User: The target is the protein with UniProt accession Q9VHN3: MDPDDDLVLENEAEEIERLQLPEELKKPIDPEEEDERVARIEFNCSGCEMHEMVHYFGRKPPFALGVIYPEDNYVMRDPFQPPPPRWQSKPEYYIAMGTKCSICSKTVCKDPGCSFYYTASFCLPCGKEELKNWPPEAQARIRKQMSVSQGRQT

The starting design is a 102-residue minibinder: DPSETVIVIIVGDDPEELEEALEEIVEEAERLNAEVIIHKIDGRIIVLVRNLDERDAERIAELAEELAEELGVEVVVEIVEGLSDMEAFRLAWELLMELEEE

This is the structural model for those sequences.
Amino acid sequence: MDPDDDLVLENEAEEIERLQLPEELKKPIDPEEEDERVARIEFNCSGCEMHEMVHYFGRKPPFALGVIYPEDNYVMRDPFQPPPPRWQSKPEYYIAMGTKCSICSKTVCKDPGCSFYYTASFCLPCGKEELKNWPPEAQARIRKQMSVSQGRQT
Amino acid sequence: DPSETVIVIIVGDDPEELEEALEEIVEEAERLNAEVIIHKIDGRIIVLVRNLDERDAERIAELAEELAEELGVEVVVEIVEGLSDMEAFRLAWELLMELEEE
């Protein structure tokens, strides 16, 4: 029985108890947990001006419940959304910023003007060189993406 | 322009059947050169299959529904356009919560 939603408005004692913070907020901050929330990884897109500090680089960010990316990603916690209380079983908000090019290892964001995905992620320069080795339908798809990202090619 | 994402939510009691369904979807997605993002959450699987055109998105959706019948798992499939990874996952999470609500 969880009366917290509807009974708070009618009970002064319940309201005062609620103002004393939920149990999860009263717990001492675990130093290891607090350290994990500090963004220490620099992300600089080689294709544009995007620069951010992010929290994780890899395939399985611990704060993104159960996530498995196909390749290493630079992932940050959403700076504008507080983490949900642990009792809500709600995933924390996160943002996947970008990845490393599979050929040159340069960091690129997910903007189609900076990178594209075909079996792996590529920066545009490396992708243009690899494009010649791909099936015609893949070449057409990627050329269309590059055309859109550059606007009209006149 | 391949901007479609297929959200596949897989729920079932048998972990082997869940993994088999997941493997089949991943294999087809790789054949289509799609990006696959997997979320495994307490015996529930959310698969985001991204960078698909409309025809390929429908193929993934049909496969997921066929696997549900073959393997006896529950599947929810949604095709969306123009969502970021996070937006697609948030929608998938909401669909999963609706599935598990009475």
């Amino acid at each position: 029985m969880d009366p917290d939603d509807d009974l708070v408005l009618e009970n002064e004692a319940e309201e005062i108890e609620r103002l004393q913070l939920p149990e999860e907020l009263k717990k001492p901050i675990d130093p290891e947990e607090e350290d994990e929330r500090v963004a220490r990884i620099e992300f600089n897109c080689s294709g544009c001006e995007m620069h951010e500090m992010v929290h994780y680089f890899g395939r399985k960010p611990p704060f993104a419940l159960g996530v498995i990316y196909p390749e290493d990603n630079y992932v940050m916690r959403d700076p504008f959304q507080p983490p949900p209380p642990r009792w809500q079983s709600k995933p924390e908000y996160y943002i996947a910023m970008g990845t490393k090019c599979s050929i040159c290892s340069k960091t690129v964001c997910k903007d189609p003007g900076c990178s594209f995905y075909y079996t792996a992620s590529f920066c545009l320069p490396c992708g243009k060189e690899e494009l010649k080795n791909w099936p015609p339908e893949a070449q057409a798809r990627i050329r269309k993406q590059m055309s859109v990202s550059q606007g009209r090619q006149t | 322009d391949p901007s479609e994402t297929v959200i596949v939510i897989i729920v079932g009691d048998d972990p082997e059947e869940l993994e088999e369904a997941l493997e089949e979807i991943v294999e087809e997605a790789e054949r289509l050169n799609a990006e696959v993002i997997i979320h495994k959450i307490d015996g529930r699987i959310i698969v985001l299959v991204r960078n698909l055109d409309e025809r390929d998105a429908e193929r993934i959706a049909e496969l997921a529904e066929e696997l549900a019948e073959e393997l006896g798992v529950e599947v929810v499939v949604e095709i969306v356009e123009g969502l970021s990874d996070m937006e697609a996952f948030r929608l998938a999470w909401e669909l999963l919560m609706e599935l598990e609500e009475e």

What is the site like?

Advisor: It includes the target's loop from A64 to Y69, a largely aromatic patch around P91, Y93 and Y94, and the stretch from Y117 to T119, along with a helix carrying R141. All structures and effects on binding described here come from computation, not from experiment.

User: What does D85Q do, in the binder's third helix?

Advisor: D85 has no assignable contacts, because the starting design cannot be placed reliably on the target. The variant is predicted to bind worse. Its placement is also uncertain, so no contact explains the result.

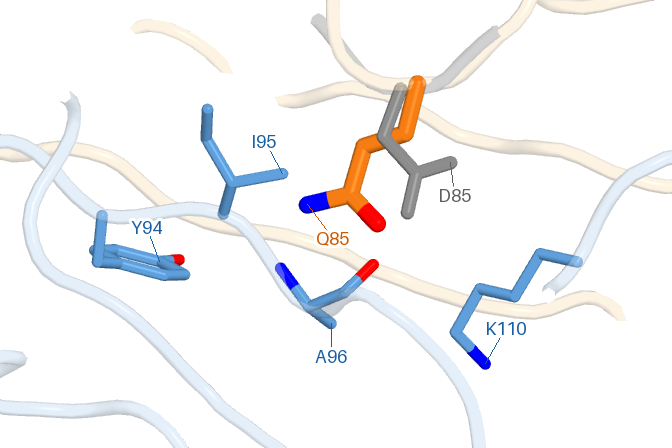
D85Q near target Y94, I95, A96 and K110, with the old side chain gray, the new one orange and target residues blue. Throughout, dashed lines are the polar contacts of just the one model drawn; the text goes by what most predictions agree on, which may be fewer bonds.

User: And D85E?

Advisor: Replacing the same aspartate with glutamate is predicted to stabilize the complex greatly. The binder now takes a defined position, with E85 lying against target Y69 and hydrogen bonding to it. The extra methylene probably lets the carboxylate reach the tyrosine. This variant becomes the parent sequence.

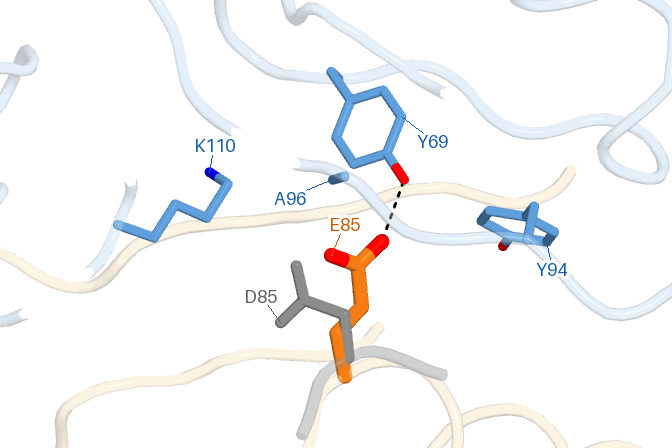
D85E with target Y69, Y94, A96 and K110.

User: What about H39K with R90F?

Advisor: H39, in the binder's second strand, hydrogen bonds to the backbone of target L65 and touches V67. R90, in the third helix, hydrogen bonds to target Y93 and the P91 backbone. The pair is predicted to destabilize the complex. K39 rests on target G66 and V67, and F90 on Y93, without those hydrogen bonds. That loss may matter, but neither mutation can be blamed alone.

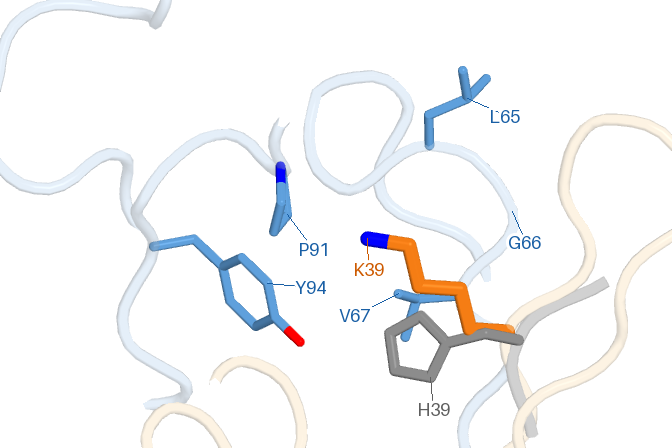
H39K with target L65, G66, V67 and P91.

User: How does H39F with W93V fare?

Advisor: Besides H39, this replaces the binder's W93, which leans from the third helix onto target L65 and P91. Predicted binding is far worse, and no reliable arrangement remains. Valine may be too small to cover the surface that tryptophan does, though the two effects are not separated.

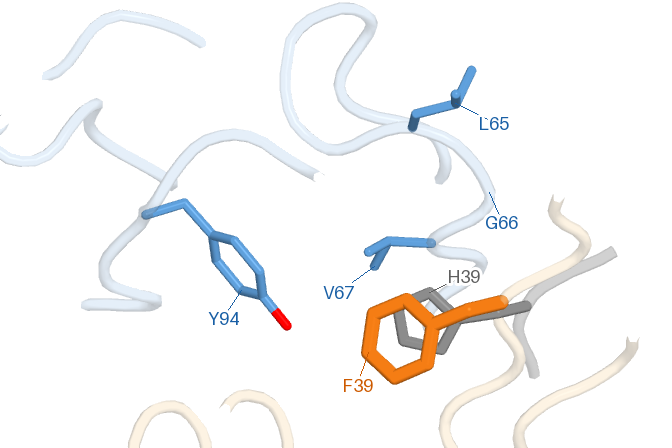
H39F with target L65, G66, V67 and Y94.

User: And E85L with W93Y?

Advisor: In the parent sequence, E85 bonds to target Y69, while W93 covers L65 and P91. These mutations are predicted to destabilize the complex severely, leaving the binder's position uncertain. Leucine cannot make the hydrogen bond and tyrosine offers a smaller ring, so either could contribute.

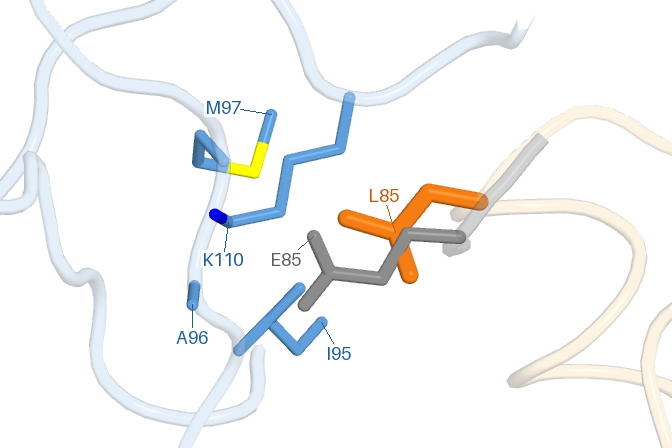
E85L with target I95, A96, M97 and K110.

User: What happens with H39R and M86Q?

Advisor: H39 bonds to the target's L65 backbone, and M86, in the third helix, sits against target Y93 and Y94. This variant is predicted to bind better, and both mutations enter the parent sequence. R39 keeps the backbone bond and spreads over target G66, V67 and P91. Q86 still touches Y94, to which binder E85 gains a hydrogen bond. Arginine's reach or the added bond may outweigh some lost packing, but the credit belongs to the pair.

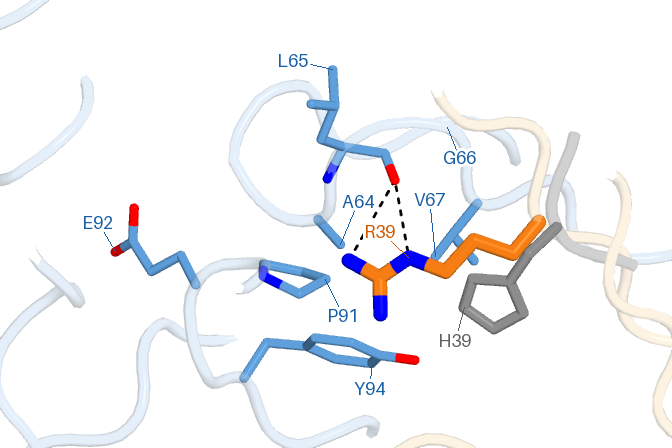
H39R with target L65, G66, V67, P91 and Y94.

User: What does N33V do?

Advisor: N33, in a binder loop, hydrogen bonds to target Y118 and contacts both Y118 and T119. With valine, the design is predicted to bind much worse. V33 touches the same residues and gains a backbone bond to target R141, but loses the Y118 bond. A β-branched side chain may restrict the loop to an unsuitable shape.

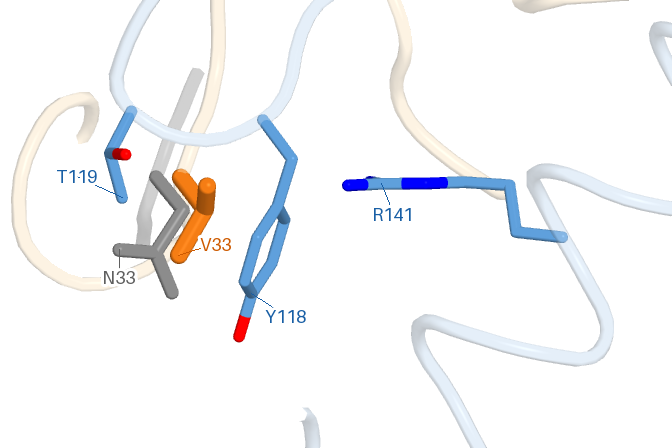
N33V with target Y118, T119 and R141.

User: How about R39K with Q86M?

Advisor: R39 bonds to the target's L65 backbone and lies across G66, V67 and P91, while Q86 touches Y94. Together the mutations are predicted to destabilize the complex strongly. K39 retains only G66 and V67, although M86 regains target Y93. Lysine may be a poor substitute for the broad guanidinium group, or methionine may suit position 86 less well.

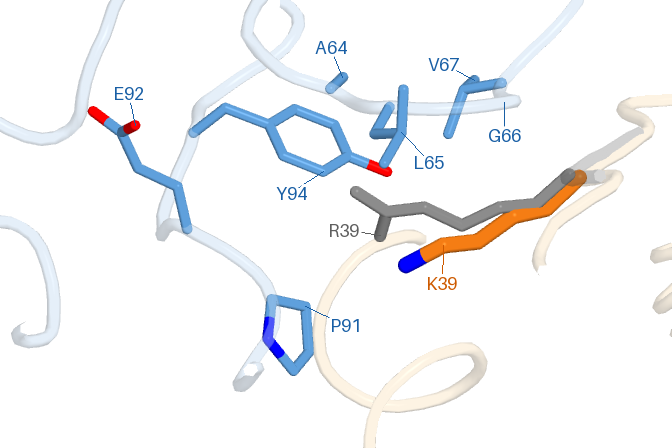
R39K with target L65, G66, V67 and P91.

User: And E85W?

Advisor: E85 now hydrogen bonds to both target Y69 and Y94. The variant is predicted to bind far worse. The binder sits differently, with W85 against target D78, F80, Q81 and I95. The bulky indole probably cannot stand in for a carboxylate linking two tyrosines.

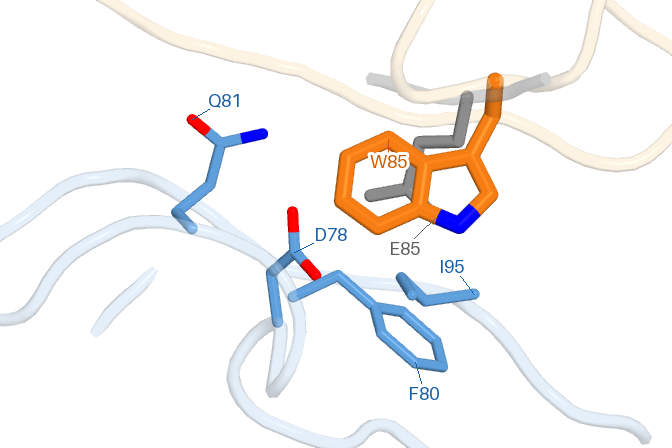
E85W with target D78, F80, Q81 and I95.

User: What about I41D with Q86M?

Advisor: I41, in the second strand, rests on target P91, and Q86 on Y94. This pair is predicted to destabilize the complex greatly. D41 only grazes target S89, M86 contacts Y93, Y94 and I95, and binder E85 loses its bond to Y94. Trading a hydrophobic contact for a charge is plausibly costly, though Q86M may share the blame.

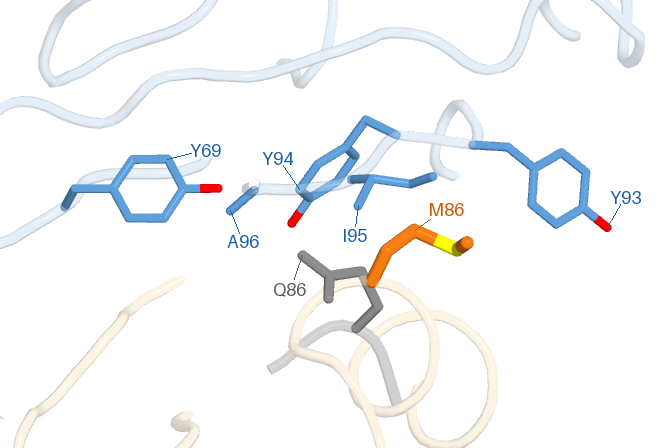
Q86M with target Y69, Y93, Y94 and I95.

User: What does N33G do?

Advisor: It removes the side chain that bonds to target Y118 and touches T119. The variant is predicted to bind better and becomes the parent sequence. G33 forms a backbone-to-backbone hydrogen bond with T119. Elsewhere, binder E35 meets target P70, and Q86 gains a bond to Y94. Glycine's flexibility probably lets the two main chains pair, which also fits the poor result with the stiffer valine.

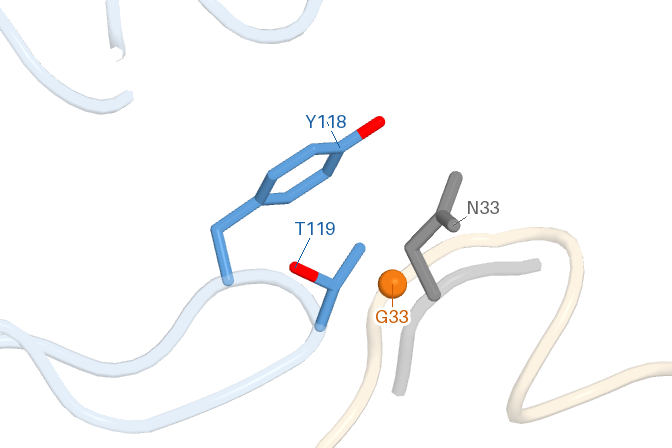
N33G with target Y118 and T119.

User: And I37F?

Advisor: I37, in the second strand, packs against target Y69. Phenylalanine is predicted to destabilize the complex severely, and the binder can no longer be placed with confidence. The larger ring may crowd Y69, which is also a partner of binder E85.

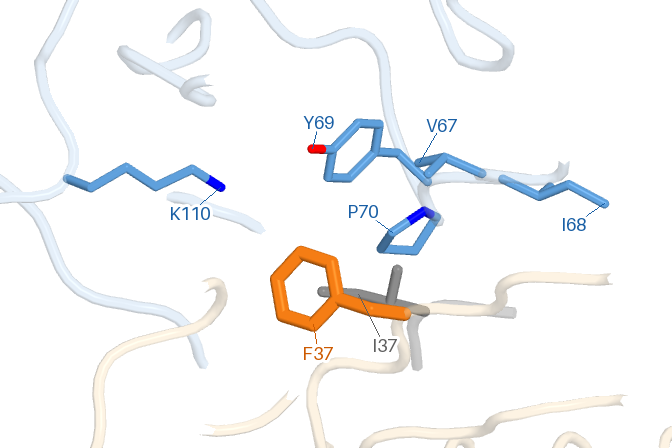
I37F with target V67, I68, Y69 and P70.

User: How does N51Y fare?

Advisor: N51, in the third strand, only brushes target Y117 and R141. Predicted binding is essentially unchanged, so the parent sequence stays. Y51 lies against Y117 and binder D1 gains a salt bridge to target K144, but Q86 loses its Y94 bond and E35 approaches the like-charged target E71. These changes may cancel.

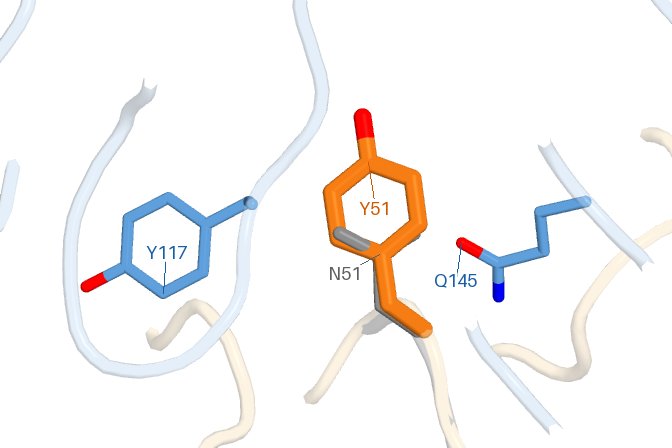
N51Y with target Y117 and Q145.

User: What about R39F?

Advisor: R39 bonds to the target's L65 backbone and touches V67 and P91. The complex is predicted to be about as stable as before, and R39 is kept. F39 touches only V67, and binder E85 and Q86 lose their bonds to Y94. New packing may compensate, with binder Q86, F89 and W93 meeting target I95, P91 and L65, respectively. The L65 bond thus seems dispensable here. This also hints that W93V is the costlier partner of H39F, although the backgrounds differ.

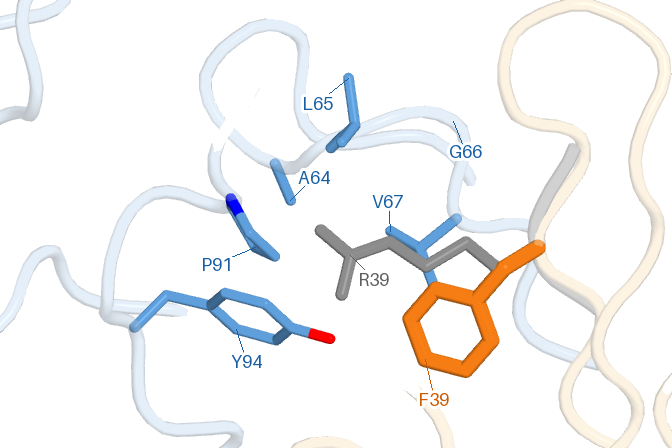
R39F with target L65, V67, P91 and Y94.

User: Which design comes out best?

Advisor: The one carrying N33G, H39R, D85E and M86Q, which is predicted to bind far better than the start and has a confidently modelled interface: DPSETVIVIIVGDDPEELEEALEEIVEEAERLGAEVIIRKIDGRIIVLVRNLDERDAERIAELAEELAEELGVEVVVEIVEGLSEQEAFRLAWELLMELEEE

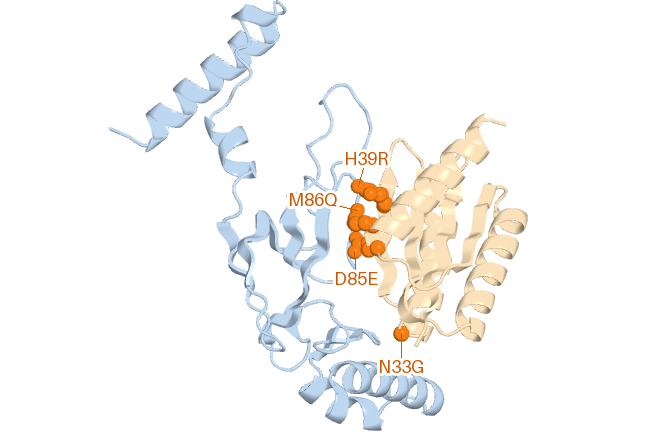
The whole final complex, with the target pale blue, the binder pale orange and side chains that differ from the start as orange spheres.

User: What does this target want from a binder?

Advisor: The predictions favor a strand running along the target's loop, with the backbones of binder I38 and K40 bonded to target I68 and G66. Binder E35 and D53 add salt bridges to target K110 and R141. The clearest preferences in the binder are glutamate at 85 to reach target Y69 and Y94, isoleucine at 37 against Y69, and glycine at 33 to pair with the T119 backbone. Arginine at 39 and glutamine at 86 are favored together, and phenylalanine is tolerated at 39.

The predictions argue against aspartate, glutamine or tryptophan at 85, valine at 33 and phenylalanine at 37. Lysine at 39, leucine at 85 and replacements of I41, R90 or W93 also look unfavorable, but that evidence comes only from paired mutations.